Fitting a minibinder to a YsiA C-terminal domain

The binder covers a mostly helical surface on the transcription regulator YsiA C-terminal domain-containing protein from Desulfitibacter. Leucines, isoleucines and valines line this surface, with charged side chains and loops around them. Every structure here is a computed model, so each effect on binding is a prediction.

The target sequence is MQSFPEDTPASDILISLVEKIAYIITNFIGFEAMKIIYEVQITRTVDTSALLSYNRDVYKLFNEVITLGVQQGEFYKKMPIDTIAKHFIIALRGLTYEWCIRYPDFDLKLHVLEHFKILLTGIRRQENHSFMSE

The starting binder, 92 residues with four helices, is GKDDDDDDDESRKIERKIDKVFDDVEDEFKKITKDVLDEFEKKADKLNRLRSGGSSDSDDPDYQKELEKAIEELNRFFQKHPDFLGFLFFLF

The first trial puts phenylalanine in place of the binder's Glu15, which hydrogen-bonds to the target's Thr8 and touches Ile13. The ranking is essentially unchanged, and the starting design remains the current lead. The ring meets both residues, so its packing may offset the lost bond.

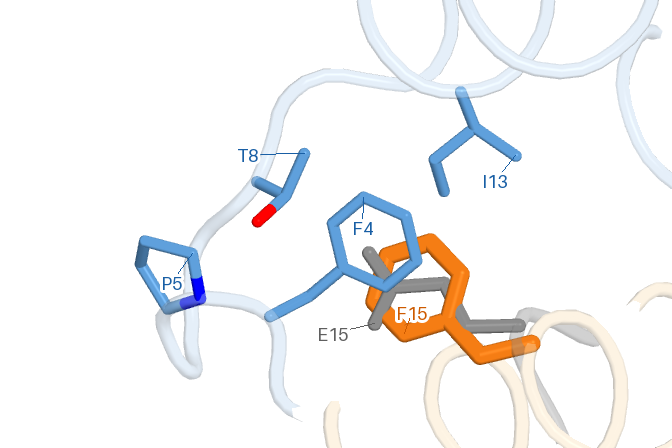
Phenylalanine in place of Glu15 near the target's Thr8 and Ile13, with the old side chain gray, the new one orange and target residues blue. Here and below, any dashes link polar atoms that lie close in one sampled model; the text counts only contacts that most of the models share.

Next comes asparagine in place of Ser11, a first-helix residue resting on the target's Leu68. This ranks better and becomes the current lead. Asparagine keeps that contact and hydrogen-bonds to the target's Gln72 and Thr8 backbone, probably because its amide reaches farther than serine's hydroxyl.

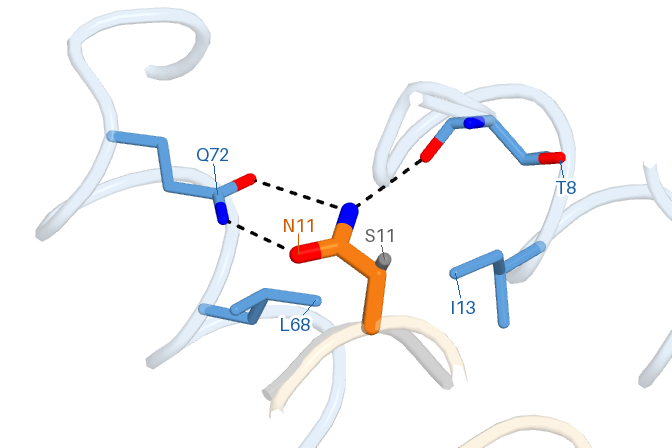
Asparagine in place of Ser11, with the target's Thr8, Ile13, Leu68 and Gln72.

Trial 3 pairs tyrosine in place of Phe78, which touches the target's Val46, with alanine in place of Phe87, which lies against its Ile24 and Ile29. The pair ranks about level and is set aside. Tyrosine retains Val46 while alanine makes no lasting contact, a loss that new hydrogen bonds elsewhere may balance.

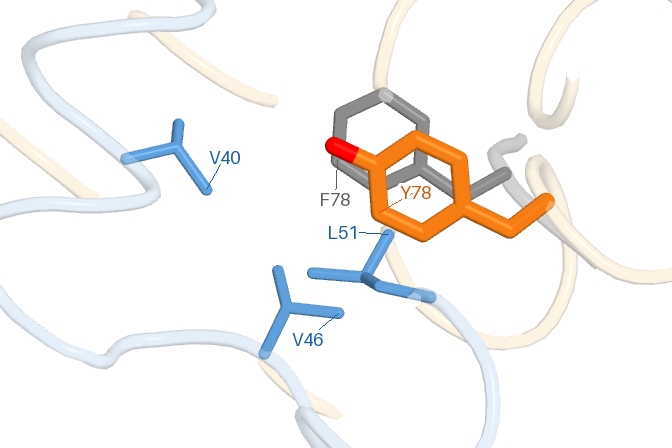
Tyrosine in place of Phe78, with the target's Val40, Val46 and Leu51.

Trial 4 tests tyrosine in place of Phe22, which nestles among the target's Leu17, Lys20, Ile21 and Ile24. It ranks far worse. The model cannot place this variant reliably, so any explanation is tentative, but a hydroxyl may be hard to accommodate among these largely nonpolar neighbors.

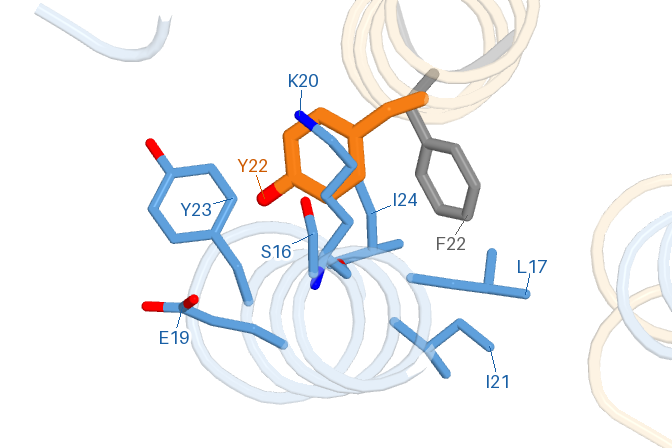
Tyrosine in place of Phe22, overlaid on the earlier pose near the target's Leu17, Lys20, Ile21 and Ile24.

Trial 5 brings tyrosine in place of Val21, which touches the target's Leu61; lysine in place of Gly86, which grazes its Leu51 and Tyr54; and asparagine in place of Phe92, which meets its Met34, Ile37, Tyr38 and Gln41. The set is expected to enhance affinity, and all three enter the current lead. Tyrosine spans the target's Asp57 and Leu61, lysine brushes Asp57, and asparagine keeps only Gln41. The ring's wider reach may help, though no single replacement can be credited.

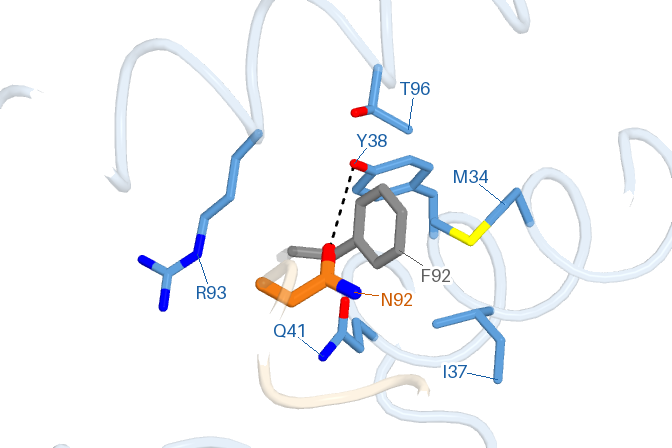
Asparagine in place of Phe92, with the target's Met34, Ile37, Tyr38 and Gln41.

In trial 6, leucine goes in place of Ile14, beside the target's Glu64 and Leu68, and glycine in place of Leu85, beside its Leu51. The ranking holds steady, and neither is kept. Leucine adds the target's Val65 while glycine nearly lets go of Leu51, so gains and losses may cancel.

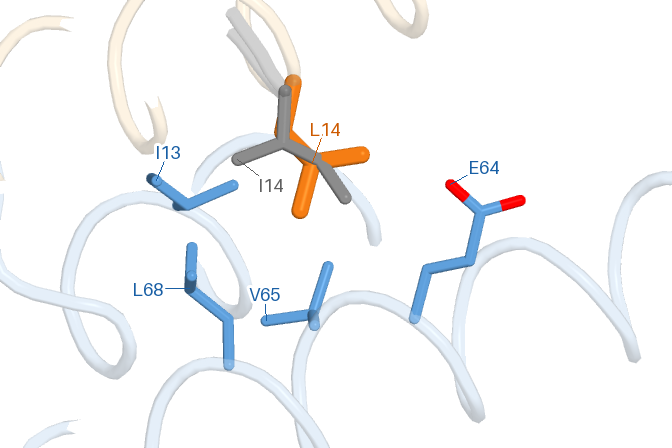
Leucine in place of Ile14, with the target's Glu64, Val65 and Leu68.

Trial 7 uses leucine in place of Glu15, here touching the target's Ile13, and isoleucine in place of Lys17, which lies on its Leu61 and forms a salt bridge with Glu64. The variant ranks about the same and is not adopted. Leucine reaches the target's Phe4, Thr8 and Ile13. Isoleucine gives up the bridge, but a new one between the binder's Lys86 and the target's Asp57 may compensate.

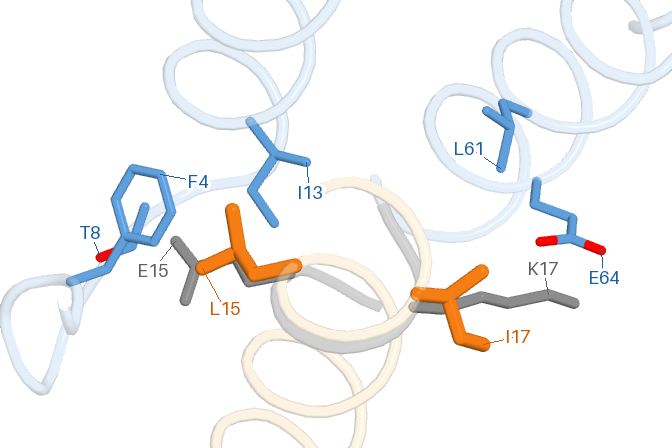
Leucine and isoleucine in place of Glu15 and Lys17, with the target's Phe4, Thr8, Ile13, Leu61 and Glu64.

Trial 8 places glutamine at two sites: Glu26, against the target's Phe28, and Asn75, against its Val46. The result ranks far better and takes over as the current lead. Gln26 touches the target's Ile24 as well as Phe28, while Gln75 has no persistent partner. The binder also shifts, bringing its Leu37 onto the target's Ala33 and its Phe40 onto Val40. A neutral amide may suit the nonpolar patch better than a charge, but the two replacements are not tested separately.

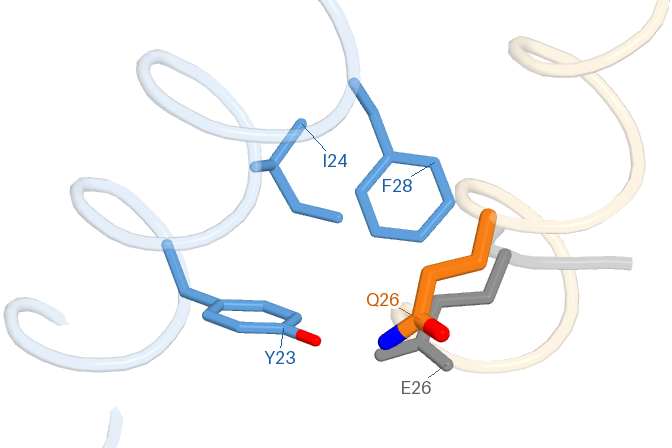
Glutamine in place of Glu26, with the target's Tyr23, Ile24 and Phe28.

Trial 9 combines proline in place of Glu10, which skims the target's Leu68; alanine in place of Glu41, near its Ile36 and Glu39; and glycine in place of Leu91, which contacts its Ile25, Arg93 and Thr96. Together they are expected to reduce affinity sharply. The pose moves, proline meets Leu68, alanine hardly reaches Ile36, and glycine loses leucine's packing and backbone hydrogen bond to Arg93. That loss is a plausible cause, as is proline straining the helix.

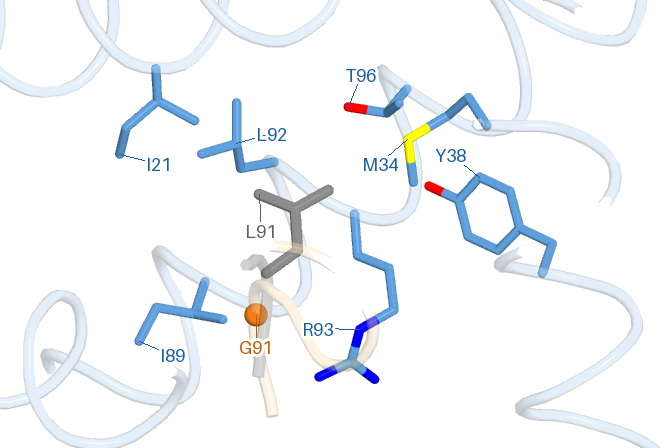
Glycine in place of Leu91, with the target's Leu92, Arg93 and Thr96.

Trial 10 changes three phenylalanines: methionine in place of Phe22, in the target's Leu17 to Ile24 patch; tryptophan in place of Phe78, on its Val46; and leucine in place of Phe89, on its Gln41, Val46 and Thr48. This design ranks much worse. Methionine retains only the target's Lys20 and Ile21, and the other two move to Leu51, with leucine also touching Tyr54. The original rings likely fit these sites better, though the blame cannot be divided.

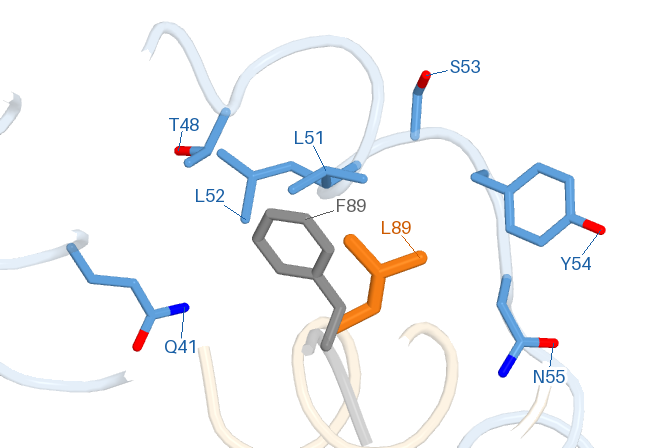
Leucine in place of Phe89, with the target's Gln41, Thr48, Leu51 and Tyr54.

Trial 11 introduces lysine in place of Tyr21, which covers the target's Asp57, Val58 and Leu61. A large drop in predicted affinity follows. Lysine forms a salt bridge with Asp57, but leaves the other two as the binder shifts. An exposed charge pair apparently cannot make up for the ring's packing.

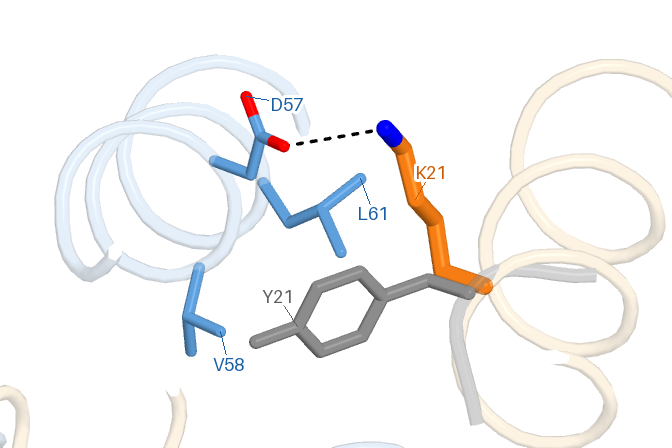
Lysine in place of Tyr21, with the target's Asp57, Val58 and Leu61.

With alanine in place of Leu74, which only brushes the target's Val46, trial 12 ranks worse. Alanine makes no sustained target contact. So small an interface change explains little, and leucine may instead support the binder's own fold.

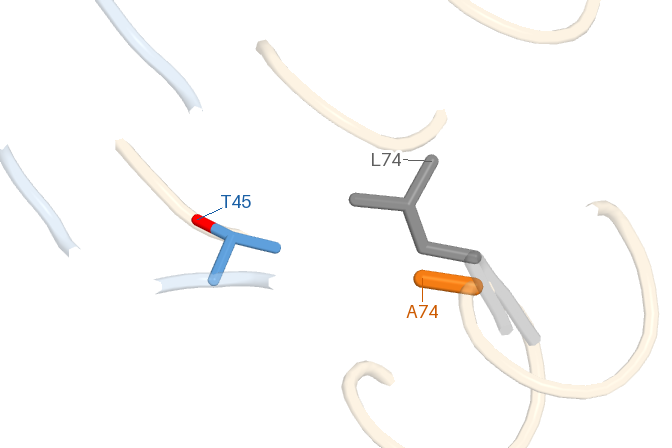
Alanine in place of Leu74 near the target's Thr45, with the old binder overlaid on the new pose.

Trial 13 has phenylalanine in place of Tyr21, on the target's Asp57, Val58 and Leu61; asparagine in place of Phe87, on its Ile29, Ala33 and Ile37; and methionine in place of Leu88, on its Ile37, Val40 and Val46. The trio ranks far worse. Phenylalanine keeps tyrosine's partners, asparagine scarcely reaches Ile29, and methionine settles on Ile29 and Ile37 without leucine's backbone bond to the target's Gln41. Disrupted fourth-helix packing may be responsible, although an earlier lead tolerates alanine at 87 alongside another replacement.

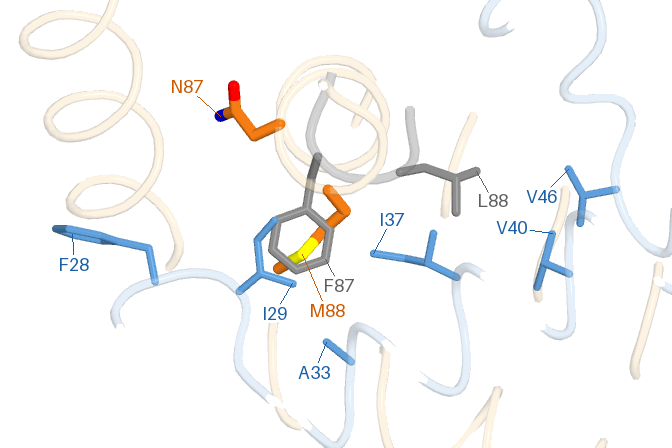
Methionine and asparagine in place of Leu88 and Phe87, with the target's Ile29, Ala33, Ile37, Val40 and Val46.

Trial 14 tries methionine in place of Glu15, which hydrogen-bonds to the target's Thr8 and touches Ile13. It is expected to reduce affinity greatly. Methionine touches both without the bond, but so does phenylalanine in trial 1, at no cost. The local contacts leave the drop unexplained.

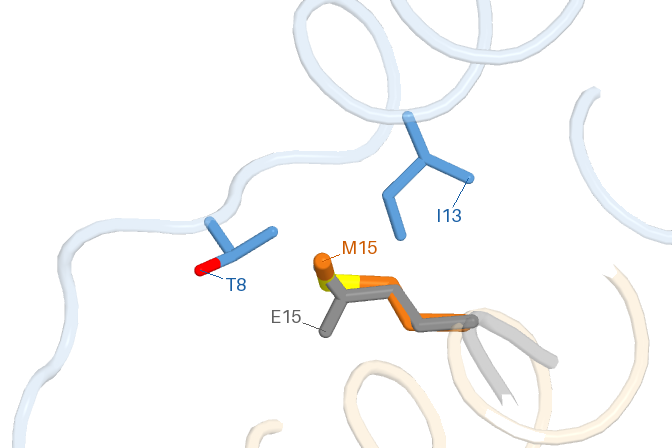
Methionine in place of Glu15, with the target's Thr8 and Ile13.

For trial 15, arginine goes in place of Lys17, partner of the target's Leu61 and Glu64, and tryptophan in place of Phe78, on its Val46. The pair ranks far worse. Arginine keeps the Glu64 salt bridge but leaves Leu61 and approaches the target's Lys60, while tryptophan stays on Val46. Charge repulsion or the bulkier ring could be at fault.

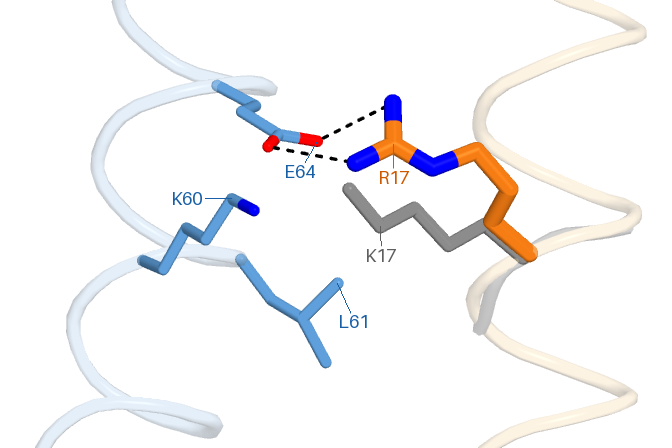
Arginine in place of Lys17, with the target's Lys60, Leu61 and Glu64.

Trial 16 joins leucine in place of Glu15, at the target's Thr8 and Ile13; tyrosine in place of Phe22, in its Leu17 to Ile24 patch; and isoleucine in place of Phe89, at its Gln41, Val46 and Thr48. Predicted affinity falls steeply. In a shifted pose, leucine keeps only Ile13, tyrosine trades the target's Leu17 and Ile21 for Tyr23, and isoleucine moves to its Leu51, Tyr54 and Asn55. Tyrosine is a likely contributor, given trial 4.

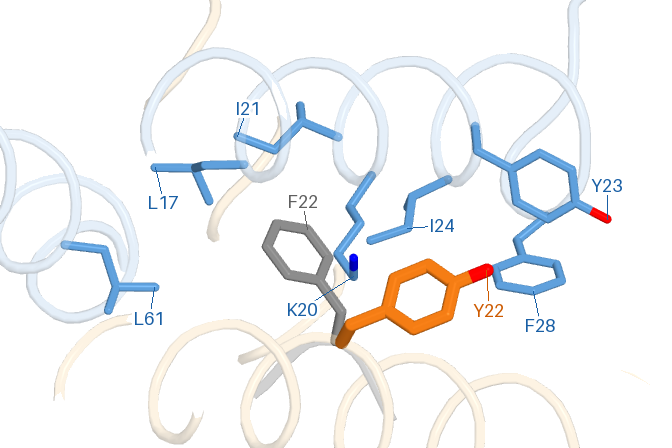
Tyrosine in place of Phe22, with the target's Leu17, Lys20, Ile21, Tyr23 and Ile24.

Trial 17 sets phenylalanine in place of Pro82, a loop residue with no regular target contact. It ranks far worse. The ring reaches the target's Leu51 and Tyr54, but the binder's Lys30, Leu37 and Phe40 each lose a contact. Proline may hold the loop in a shape that seats the rest of the binder.

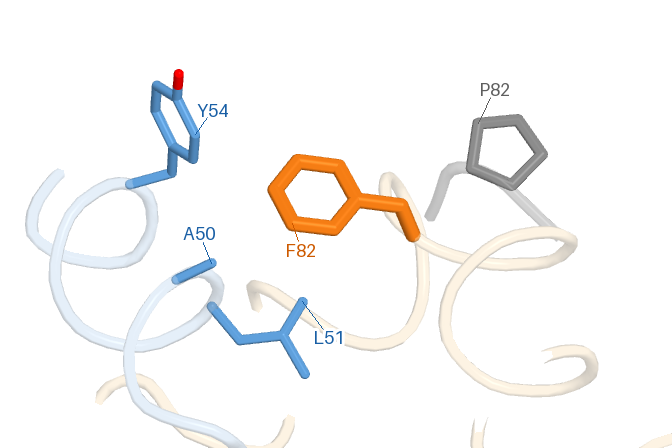
Phenylalanine in place of Pro82, with the target's Ala50, Leu51 and Tyr54.

The best design comes from trial 8, carrying Asn11, Tyr21, Gln26, Gln75, Lys86 and Asn92. It ranks far better than the start, and its interface is modeled with confidence.

Its sequence is GKDDDDDDDENRKIERKIDKYFDDVQDEFKKITKDVLDEFEKKADKLNRLRSGGSSDSDDPDYQKELEKAIEELQRFFQKHPDFLKFLFFLN

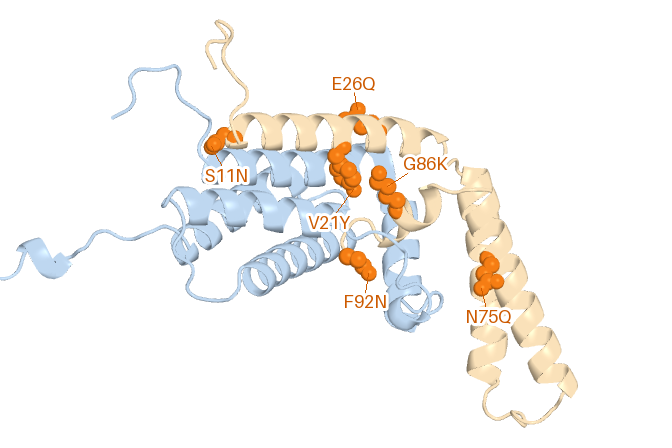
The final complex, with the target pale blue, the binder pale orange and side chains that differ from the start as orange spheres.

For this target, the predictions favor broad nonpolar packing edged with polar contacts. The binder's first helix wants phenylalanine at 22 against the target's Leu17, Ile21 and Ile24, a ring at 21 over Val58 and Leu61, and an amide at 11 bridging Thr8 and Gln72. Glutamine at 26, beside the target's Phe28, is favored together with glutamine at 75. In the best model, the binder's hydrophobic run from Phe87 to Leu91 covers the target's Ile25, Ile29, Ile37 and Val46, while its Leu37 rests on the target's Ala33, a contact lost in many poorly ranked variants.

The predictions argue against tyrosine at binder position 22, lysine at 21, methionine at 15, alanine at 74 and phenylalanine at 82. Tryptophan at 78 and smaller side chains at 89 or 91 are also suspect, though they appear only in combinations. A new contact seems worthwhile only when the packing across the rest of the interface survives.